The binder lies against one exposed strand of the target, a quinol monooxygenase, and reaches the loop and helix residues beside it. This surface is mixed. Along the strand, greasy side chains alternate with charged ones, and the strand's backbone is open to hydrogen bonding. At one end is a loop with a positive charge, and close by are a tryptophan and a leucine from a helix.

No experiment stands behind what follows: the structures, and every effect on binding, are a model's predictions.

The target sequence: MNDTKNPYVTVLWEARAKAGREAEMKAFMTAAVTPSRNDLGNIDYEAHEVEGQPGTFIIYERWENRDALDRHLSAPGCRNWCLSS

The starting binder, 92 residues long: MKSDLEKIEELRRRVKSSKKLSAGQKIIFSVALDELEKMAKGKIKAKLELYNDPEGPVDNLMLISEPVELSEEEQEKNVEEMLKKILEILNQ

Structure prediction before any mutation:
């Protein structure tokens, strides 16, 4: 996580698909990892499905600065599955 | 009146013993409380967001942290906002 040596913006995120949307969430997360890692300013993007909870993910991200994160969050694909519209 | 650190330790106990929080939410809250200690030292700015749109496909709990230097006043506001948010979610 962040400390005095980490200059990056860090995101830690639990996303829990609603009942009946688990496969859709898995498809989204599976498809999202590589493009997110290629987004300008991305340092890390890791997504891990929680054992025993299909459709629930813990996502760890680091971004060069806040603008890079905000740009990522504003992308159309992300808006359907992320915070606020 | 309790210090921010004492409040943080009480919240750690509540998170650990909670029957409401998922395992994933407990992880997010544990990290959020660690970040809150760093916020009390003025080394970071952090925000916890809960997004449970009833029409959306997913419920989200997101912790965003960034390395900034904060004044004492900004630190206090930032800490109070985070504590309030944690309590709001725990009390749901």
């Amino acid at each position: 996580m962040n400390d005095t040596k980490n200059p990056y913006v860090t995101v830690l995120w639990e996303a829990r698909a609603k009942a009946g949307r688990e496969a859709e969430m898995k498809a989204f997360m599976t498809a999202a990892v590589t493009p997110s890692r290629n987004d300008l300013g991305n340092i890390d993007y890791e997504a891990h499905e929680v054992e025993g909870q299909p459709g629930t993910f813990i996502i760890y991200e680091r971004w060069e600065n806040r603008d890079a994160l905000d740009r990522h969050l504003s992308a159309p694909g992300c808006r359907n599955w992320c915070l606020s519209s | 009146m309790k210090s921010d650190l004492e409040k943080i330790e009480e919240l750690r106990r509540r998170v650990k013993s909670s029957k409401k929080l998922s395992a994933g939410q407990k992880i997010i809250f544990s990290v959020a409380l660690d970040e809150l200690e760093k916020m009390a030292k003025g080394k970071i700015k952090a925000k916890l967001e809960l997004y449970n749109d009833p029409e959306g496909p997913v419920d989200n709990l997101m912790l965003i942290s960034e390395p900034v230097e904060l004044s004492e006043e900004e630190q206090e506001k930032n800490v109070e906002e985070m504590l309030k948010k944690i309590l709001e979610i725990l009390n749901q």

In the starting model, the binder lays its own strand 2 along the target's strand. Backbone hydrogen bonds link the binder's Asp59, Leu61, Leu63 and Ser65 to the target's Arg16, Glu14, Leu12 and Thr10. Helix 2 of the binder covers the same strand through Ile28 and Val31, and the loop before strand 2 meets the target's Lys18. Each step below edits the reference, meaning the best design so far.

### Step 1: Ala23

Near the start of helix 2, what does valine in place of Ala23 do?

It is computed to be neutral, so the reference keeps Ala23. The alanine only grazes the target's Gln53, and the larger valine does no more. Elsewhere, the backbone hydrogen bond from the binder's Gln25 to the target's Glu14 disappears. A likely reason for the flat result is that this side chain has little target surface within reach.

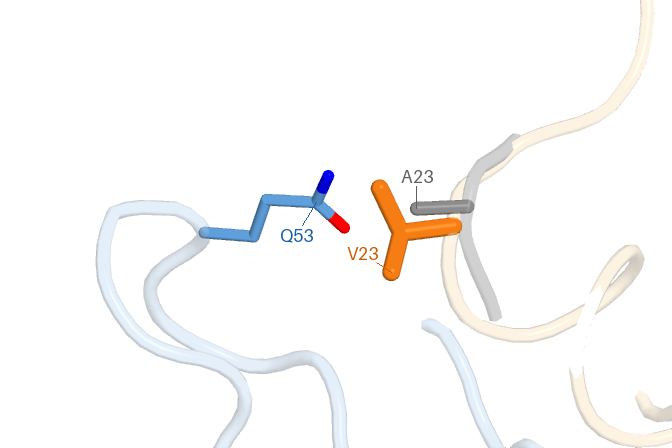
Valine in place of Ala23 beside the target's Gln53, with the old side chain in gray, the new one in orange and the target in blue. The close-ups each come from a single predicted structure, whose polar contacts are dashed; the description keeps to bonds found in a majority of the models.

### Step 2: Lys38

Further along helix 2, is asparagine in place of Lys38 an improvement?

By the model, the edited design is more likely to bind, and Asn38 enters the reference. The contacts don't explain why. Lys38 rests against the target's Asn2 and hydrogen-bonds to its backbone, while the shorter, uncharged asparagine has no steady contact at all. The Gln25 hydrogen bond to Glu14 goes too, and the one gain is the binder's Pro67 touching the target's Val9.

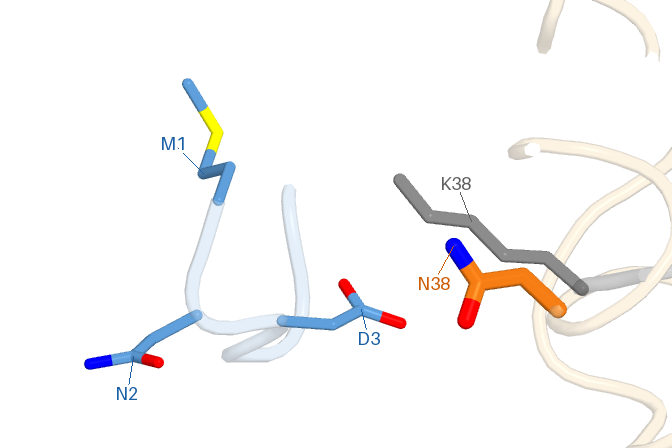
Asparagine in place of Lys38, near the target's Met1, Asn2 and Asp3.

### Step 3: Asp53

Strand 1 ends near the target's positive loop. Can asparagine stand in for Asp53 there?

The swap is computed to be neutral, and Asp53 stays. Its backbone hydrogen bond to the target's Lys18 survives the edit. The asparagine side chain adds a hydrogen bond to the backbone of Leu83 and a contact with Ser85. Against that, the binder's Pro57 leaves the target's Asn80, and Asn60 leaves Trp13. These losses may offset the gains.

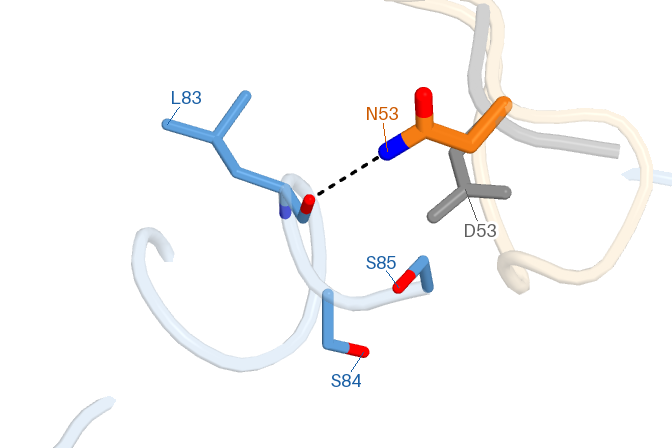
Asparagine in place of Asp53, with the target's Leu83, Ser84 and Ser85.

### Step 4: Gly56

Gly56 sits in the loop between the binder's two strands. What if a long, charged arginine takes its place?

The model sees no real difference, so glycine remains in the reference. The backbone hydrogen bond from position 56 to Lys18 is kept. Arginine also reaches the backbones of the target's Arg79 and Asn80, while the neighboring Pro54 loses its own backbone bond to Lys18. One possible reading is that the new bonds only make up for the lost one.

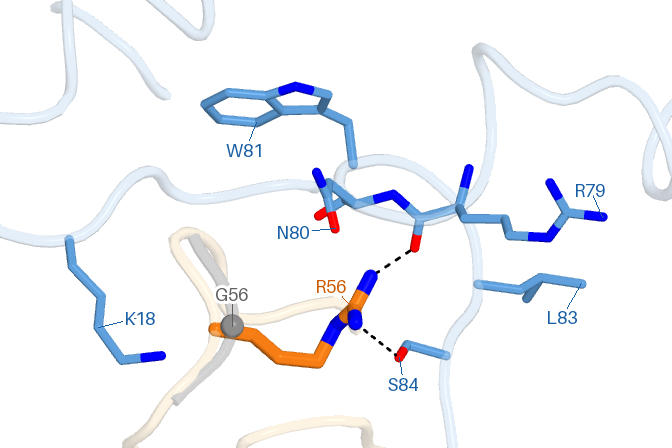
Arginine in place of Gly56, among the target's Lys18, Arg79, Asn80, Trp81, Leu83 and Ser84.

### Step 5: Met62

Met62 is on strand 2, in the middle of the interface. Does tyrosine in its place help?

It is computed to be neutral, and methionine stays. Both side chains lie against the target's Val11, Trp13 and Leu83. Tyrosine adds hydrogen bonds to Trp13 and to the backbone of Leu83, yet the prediction doesn't move, and the contacts don't say why.

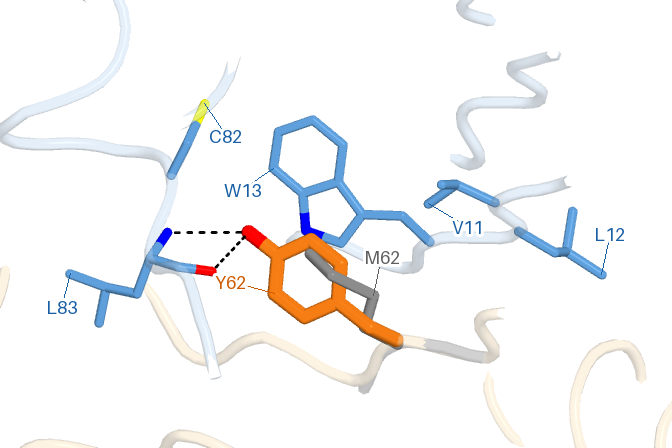
Tyrosine in place of Met62, facing the target's Val11, Leu12, Trp13, Cys82 and Leu83.

### Step 6: Ser22, Leu61 and Ser65

Now three edits come at once: isoleucine in place of Ser22, valine in place of Leu61 and proline in place of Ser65. The first is in the loop before helix 2, the others on strand 2. Can the interface take them?

The set is computed to be strongly unfavorable, and the reference is unchanged. Ile22 touches the target's Glu14 and Arg16 but gives up the serine's hydrogen bond to Glu14. Val61 keeps its backbone pairing with Glu14. Pro65 touches Thr10 but no longer pairs with its backbone. Pro67 also loses Tyr8 and Val9. Proline has no backbone N–H, which may be part of the trouble, though the three edits are never separated.

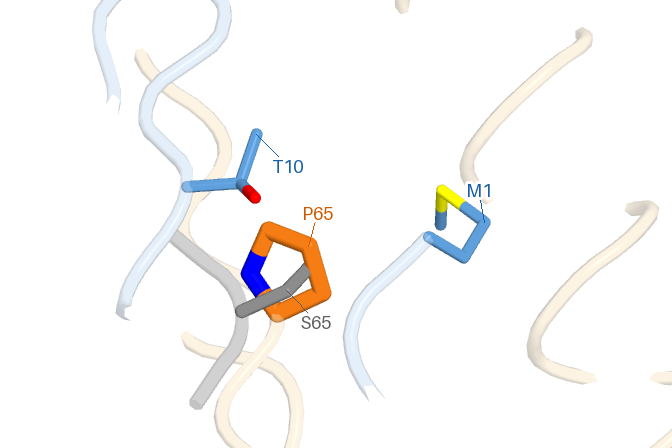
Proline in place of Ser65, near the target's Met1 and Thr10.

### Step 7: Gly56 again

Back in the loop, would a small serine in place of Gly56 do more than arginine did?

The answer is again a neutral prediction, and glycine stays. Serine keeps the backbone hydrogen bond to Lys18, and its side chain finds no partner of its own. Pro54 again loses its bond to Lys18, while Pro57 gains Arg21 and Asn60 gains Ala15. What the three residues tried here share is the backbone bond, which may be what counts at this position.

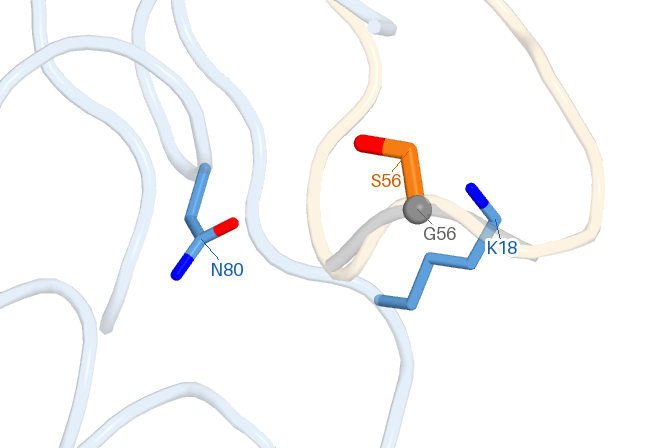
Serine in place of Gly56, near the target's Lys18 and Asn80.

### Step 8: Ile28, Leu61 and Ser65

Consider another set of three: arginine in place of Ile28 on helix 2, with isoleucine in place of Leu61 and glutamate in place of Ser65 on strand 2. Is this one easier to accept?

The combined design is less likely to bind, by the model, and is set aside. Ile28 covers the target's Leu12, Trp13 and Glu14; Arg28 loses Trp13. Ile61 and Glu65 both keep their backbone pairings. A charged side chain suits greasy Leu12 and Trp13 poorly, so Arg28 is a reasonable suspect, but the set can't prove it.

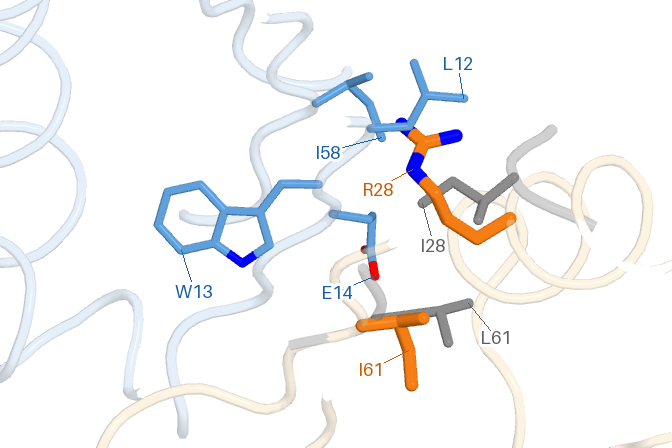
Arginine in place of Ile28 and isoleucine in place of Leu61, with the target's Leu12, Trp13, Glu14 and Ile58.

### Step 9: Leu63

Leu63 is one of the strand 2 residues that pair with the target. Does it matter if polar asparagine replaces it?

Hardly, by the model: the edit is computed to be neutral, and leucine stays. The contact seen here is the backbone pairing with the target's Leu12, and it holds with either residue. Nearby, Asp53 trades its backbone bond to Lys18 for hydrogen bonds to Ser84. The unchanged pairing probably explains why so large a change in polarity costs so little.

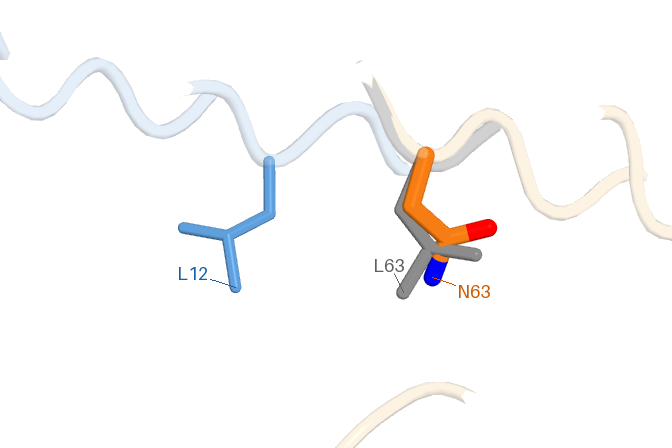
Asparagine in place of Leu63, beside the target's Leu12.

### Step 10: Val58

Val58 begins strand 2, close to the target's Trp81. Is there room for isoleucine in its place?

The model rates the two about equally, and valine stays. Val58 touches the target's Ala15, Arg16 and Trp81; Ile58 keeps the last two and exchanges Ala15 for Met25. Both side chains are greasy and similar in size, which fits the small effect.

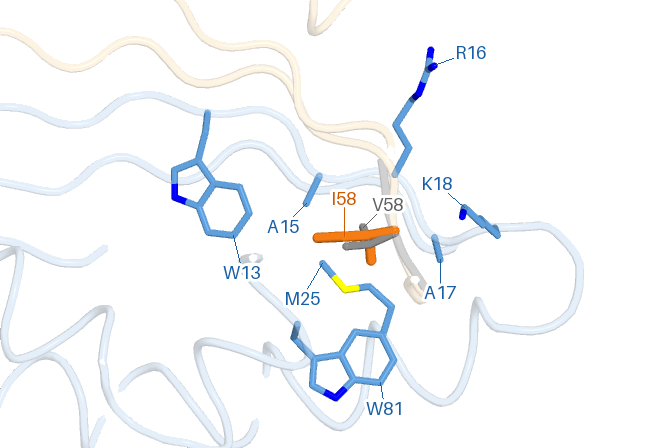
Isoleucine in place of Val58, among the target's Trp13, Ala15, Arg16, Ala17, Lys18, Met25 and Trp81.

### Step 11: Leu63 again

At position 63, what about methionine in place of the leucine?

This edit is computed to be favorable, and Met63 joins Asn38 in the reference. The backbone pairing with Leu12 is the same as before. Around it, the binder's Glu49 forms a salt bridge with the target's Arg66, but Asp53, Gly56 and Pro57 all lose backbone hydrogen bonds with Lys18. Asparagine brought the same salt bridge without a gain, so the contacts leave this result unexplained.

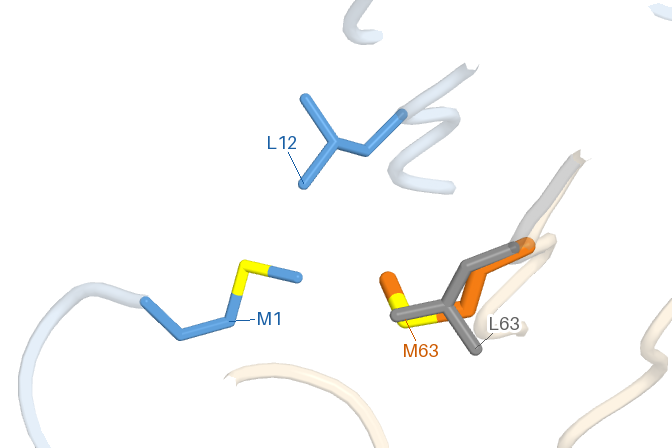
Methionine in place of Leu63, near the target's Met1 and Leu12.

### Step 12: Lys47

On strand 1, does arginine in place of Lys47 change anything?

It is computed to be neutral, so the lysine stays. Neither side chain has a steady contact with the target, and both carry a positive charge. With so little altered, a flat result is unsurprising.

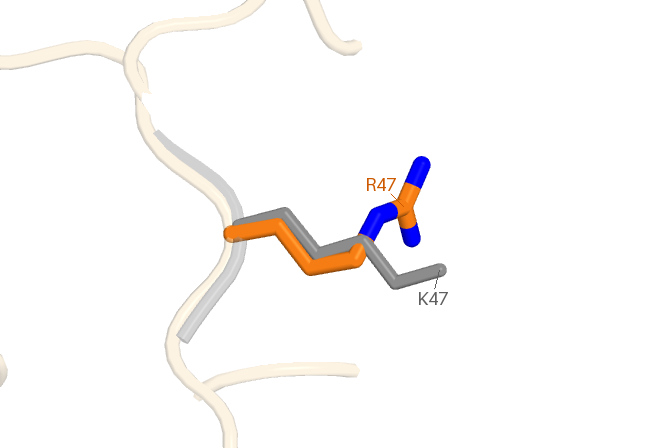
Arginine in place of Lys47, with no target residue close enough to be drawn.

### Step 13: Met63

The reference now has methionine at position 63. Would aromatic phenylalanine in place of Met63 go further?

Taken alone, the edit makes no clear difference in the model, and methionine stays. The backbone pairing with Leu12 persists. Asp53 gains a hydrogen bond to the target's Ser84, and Asn60 gains one to the backbone of Cys82, but these don't shift the prediction.

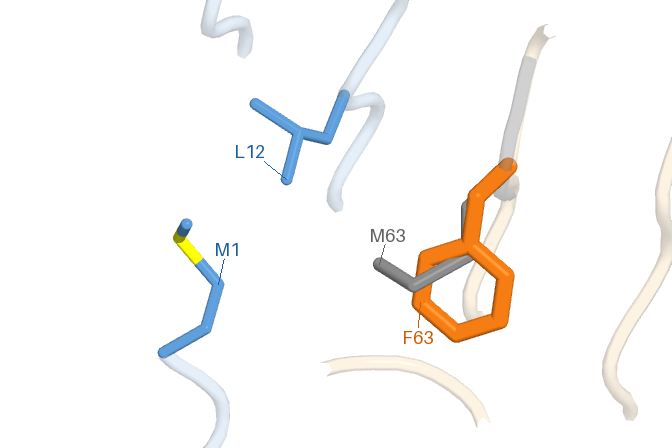
Phenylalanine in place of Met63, near the target's Met1 and Leu12.

### Step 14: Asp53 again

What does one extra carbon do at the end of strand 1, with glutamate in place of Asp53?

On its own it is computed to be neutral, and Asp53 remains. Both side chains rest against the target's Leu83, and Pro57 loses its contact with Trp81. The charge is the same and the contact similar, which probably accounts for the small effect.

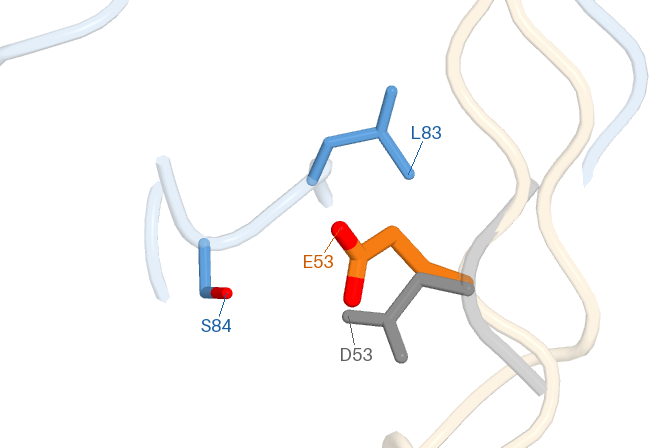
Glutamate in place of Asp53, near the target's Leu83 and Ser84.

### Step 15: Asp53, Asn60 and Met63

Suppose glutamate in place of Asp53 and phenylalanine in place of Met63 are combined with a new edit on strand 2, valine in place of Asn60. Does the trio behave differently?

Together they are computed to be favorable, and all three enter the reference. Asn60 touches Leu83, whereas Val60 lies against the target's Trp13. Gly56 and Pro57 regain their backbone bonds with Lys18, though Tyr51 and Met62 let go of Leu83. A greasy valine suits Trp13 better than a polar asparagine does, which may contribute. But Val60 is never tried alone, so the gain could equally depend on the combination.

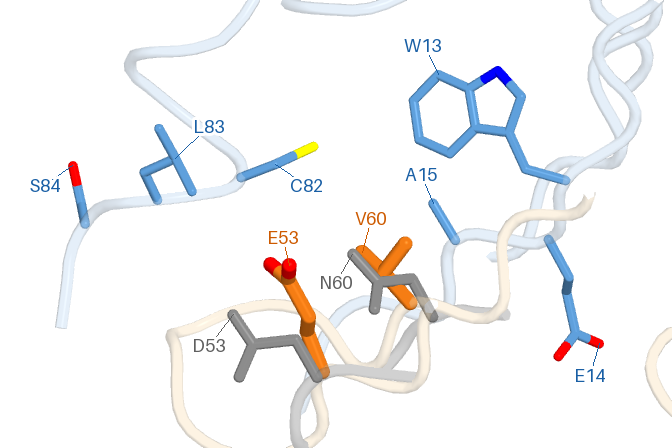
Valine in place of Asn60 and glutamate in place of Asp53, with the target's Trp13, Glu14, Ala15, Cys82, Leu83 and Ser84.

### Step 16: Ile28, Leu61 and Glu66

Here threonine replaces both Ile28 and Leu61, and leucine takes the place of Glu66 near the end of strand 2. Can the reference absorb all three?

The set is computed to be unfavorable, and the reference stands. Thr28 only skims Leu12, Trp13 and Glu14, which Ile28 covers well. Thr61 keeps its backbone pairing with Glu14. Leu66 still touches the target's Val9 and Arg66 but, having no charge, loses the salt bridge to that arginine. That loss is a plausible cause, as is the weaker contact at position 28; the set can't divide the blame.

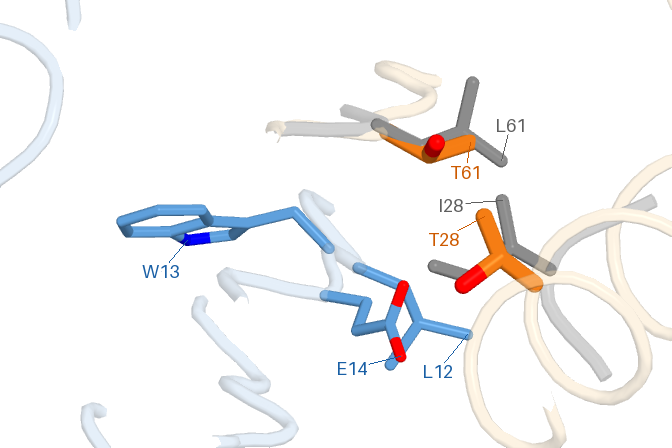
Threonine in place of Ile28 and of Leu61, with the target's Leu12, Trp13 and Glu14.

### Step 17: Met62 again

Tyrosine has been tried at position 62. How does phenylalanine in place of Met62 fare?

It is computed to be neutral as well, and Met62 stays. Both side chains sit against the target's Val11 and Trp13. Phe63 gains Leu12, while Val60 loses Trp13 and Ile64 loses Val11. The greasy contact at position 62 itself is preserved, which may be why little changes.

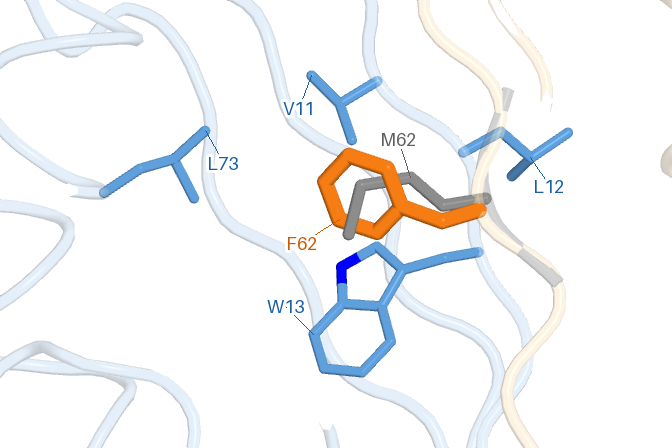
Phenylalanine in place of Met62, with the target's Val11, Leu12, Trp13 and Leu73.

### The resulting design

The best design is the reference from step 15. It differs from the start at four positions, Asn38, Glu53, Val60 and Phe63, and by the model it is far more likely to bind than the starting design.

The final sequence: MKSDLEKIEELRRRVKSSKKLSAGQKIIFSVALDELENMAKGKIKAKLELYNEPEGPVDVLMFISEPVELSEEEQEKNVEEMLKKILEILNQ

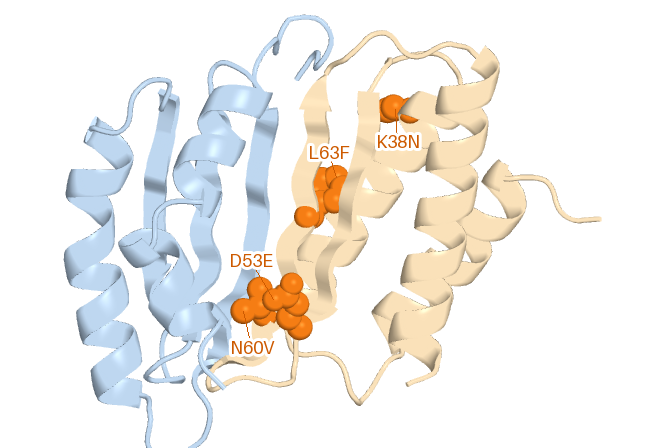
The whole final complex, target in pale blue and binder in pale orange, with the side chains that differ from the start as orange spheres.

### What this target wants from a binder

The predictions favor a binder strand that pairs with the target's exposed strand, through the backbones of positions 59, 61, 63 and 65. Proline at 65 breaks one of these pairings, and the set containing it fares worst of all. Pairing alone is not enough, however: position 61 keeps its bond in all three unfavorable sets, so leucine there is the safer choice, though no replacement is tested by itself.

Greasy side chains suit the surface around Leu12, Trp13 and Trp81. At position 28, isoleucine is favored over arginine or threonine, each of which appears in an unfavorable set. Position 58 accepts valine or isoleucine, and 62 accepts methionine, tyrosine or phenylalanine. Valine at 60 looks promising beside Trp13, but only as part of a trio.

Charge has its place opposite the target's Arg66 and Lys18. Glutamate at 66 is worth keeping for its salt bridge, and Asp59 forms salt bridges with Arg16 and Lys18 in the final model. In the loop, glycine, serine and arginine at 56 are predicted to do equally well.

Some preferences have no visible cause. Asparagine is favored over lysine at 38 although it loses contacts, and methionine over leucine at 63 although the pairing is identical. Extra hydrogen bonds, like those of Tyr62 or Arg56, bring no predicted gain, so adding contacts is no guarantee of a better binder.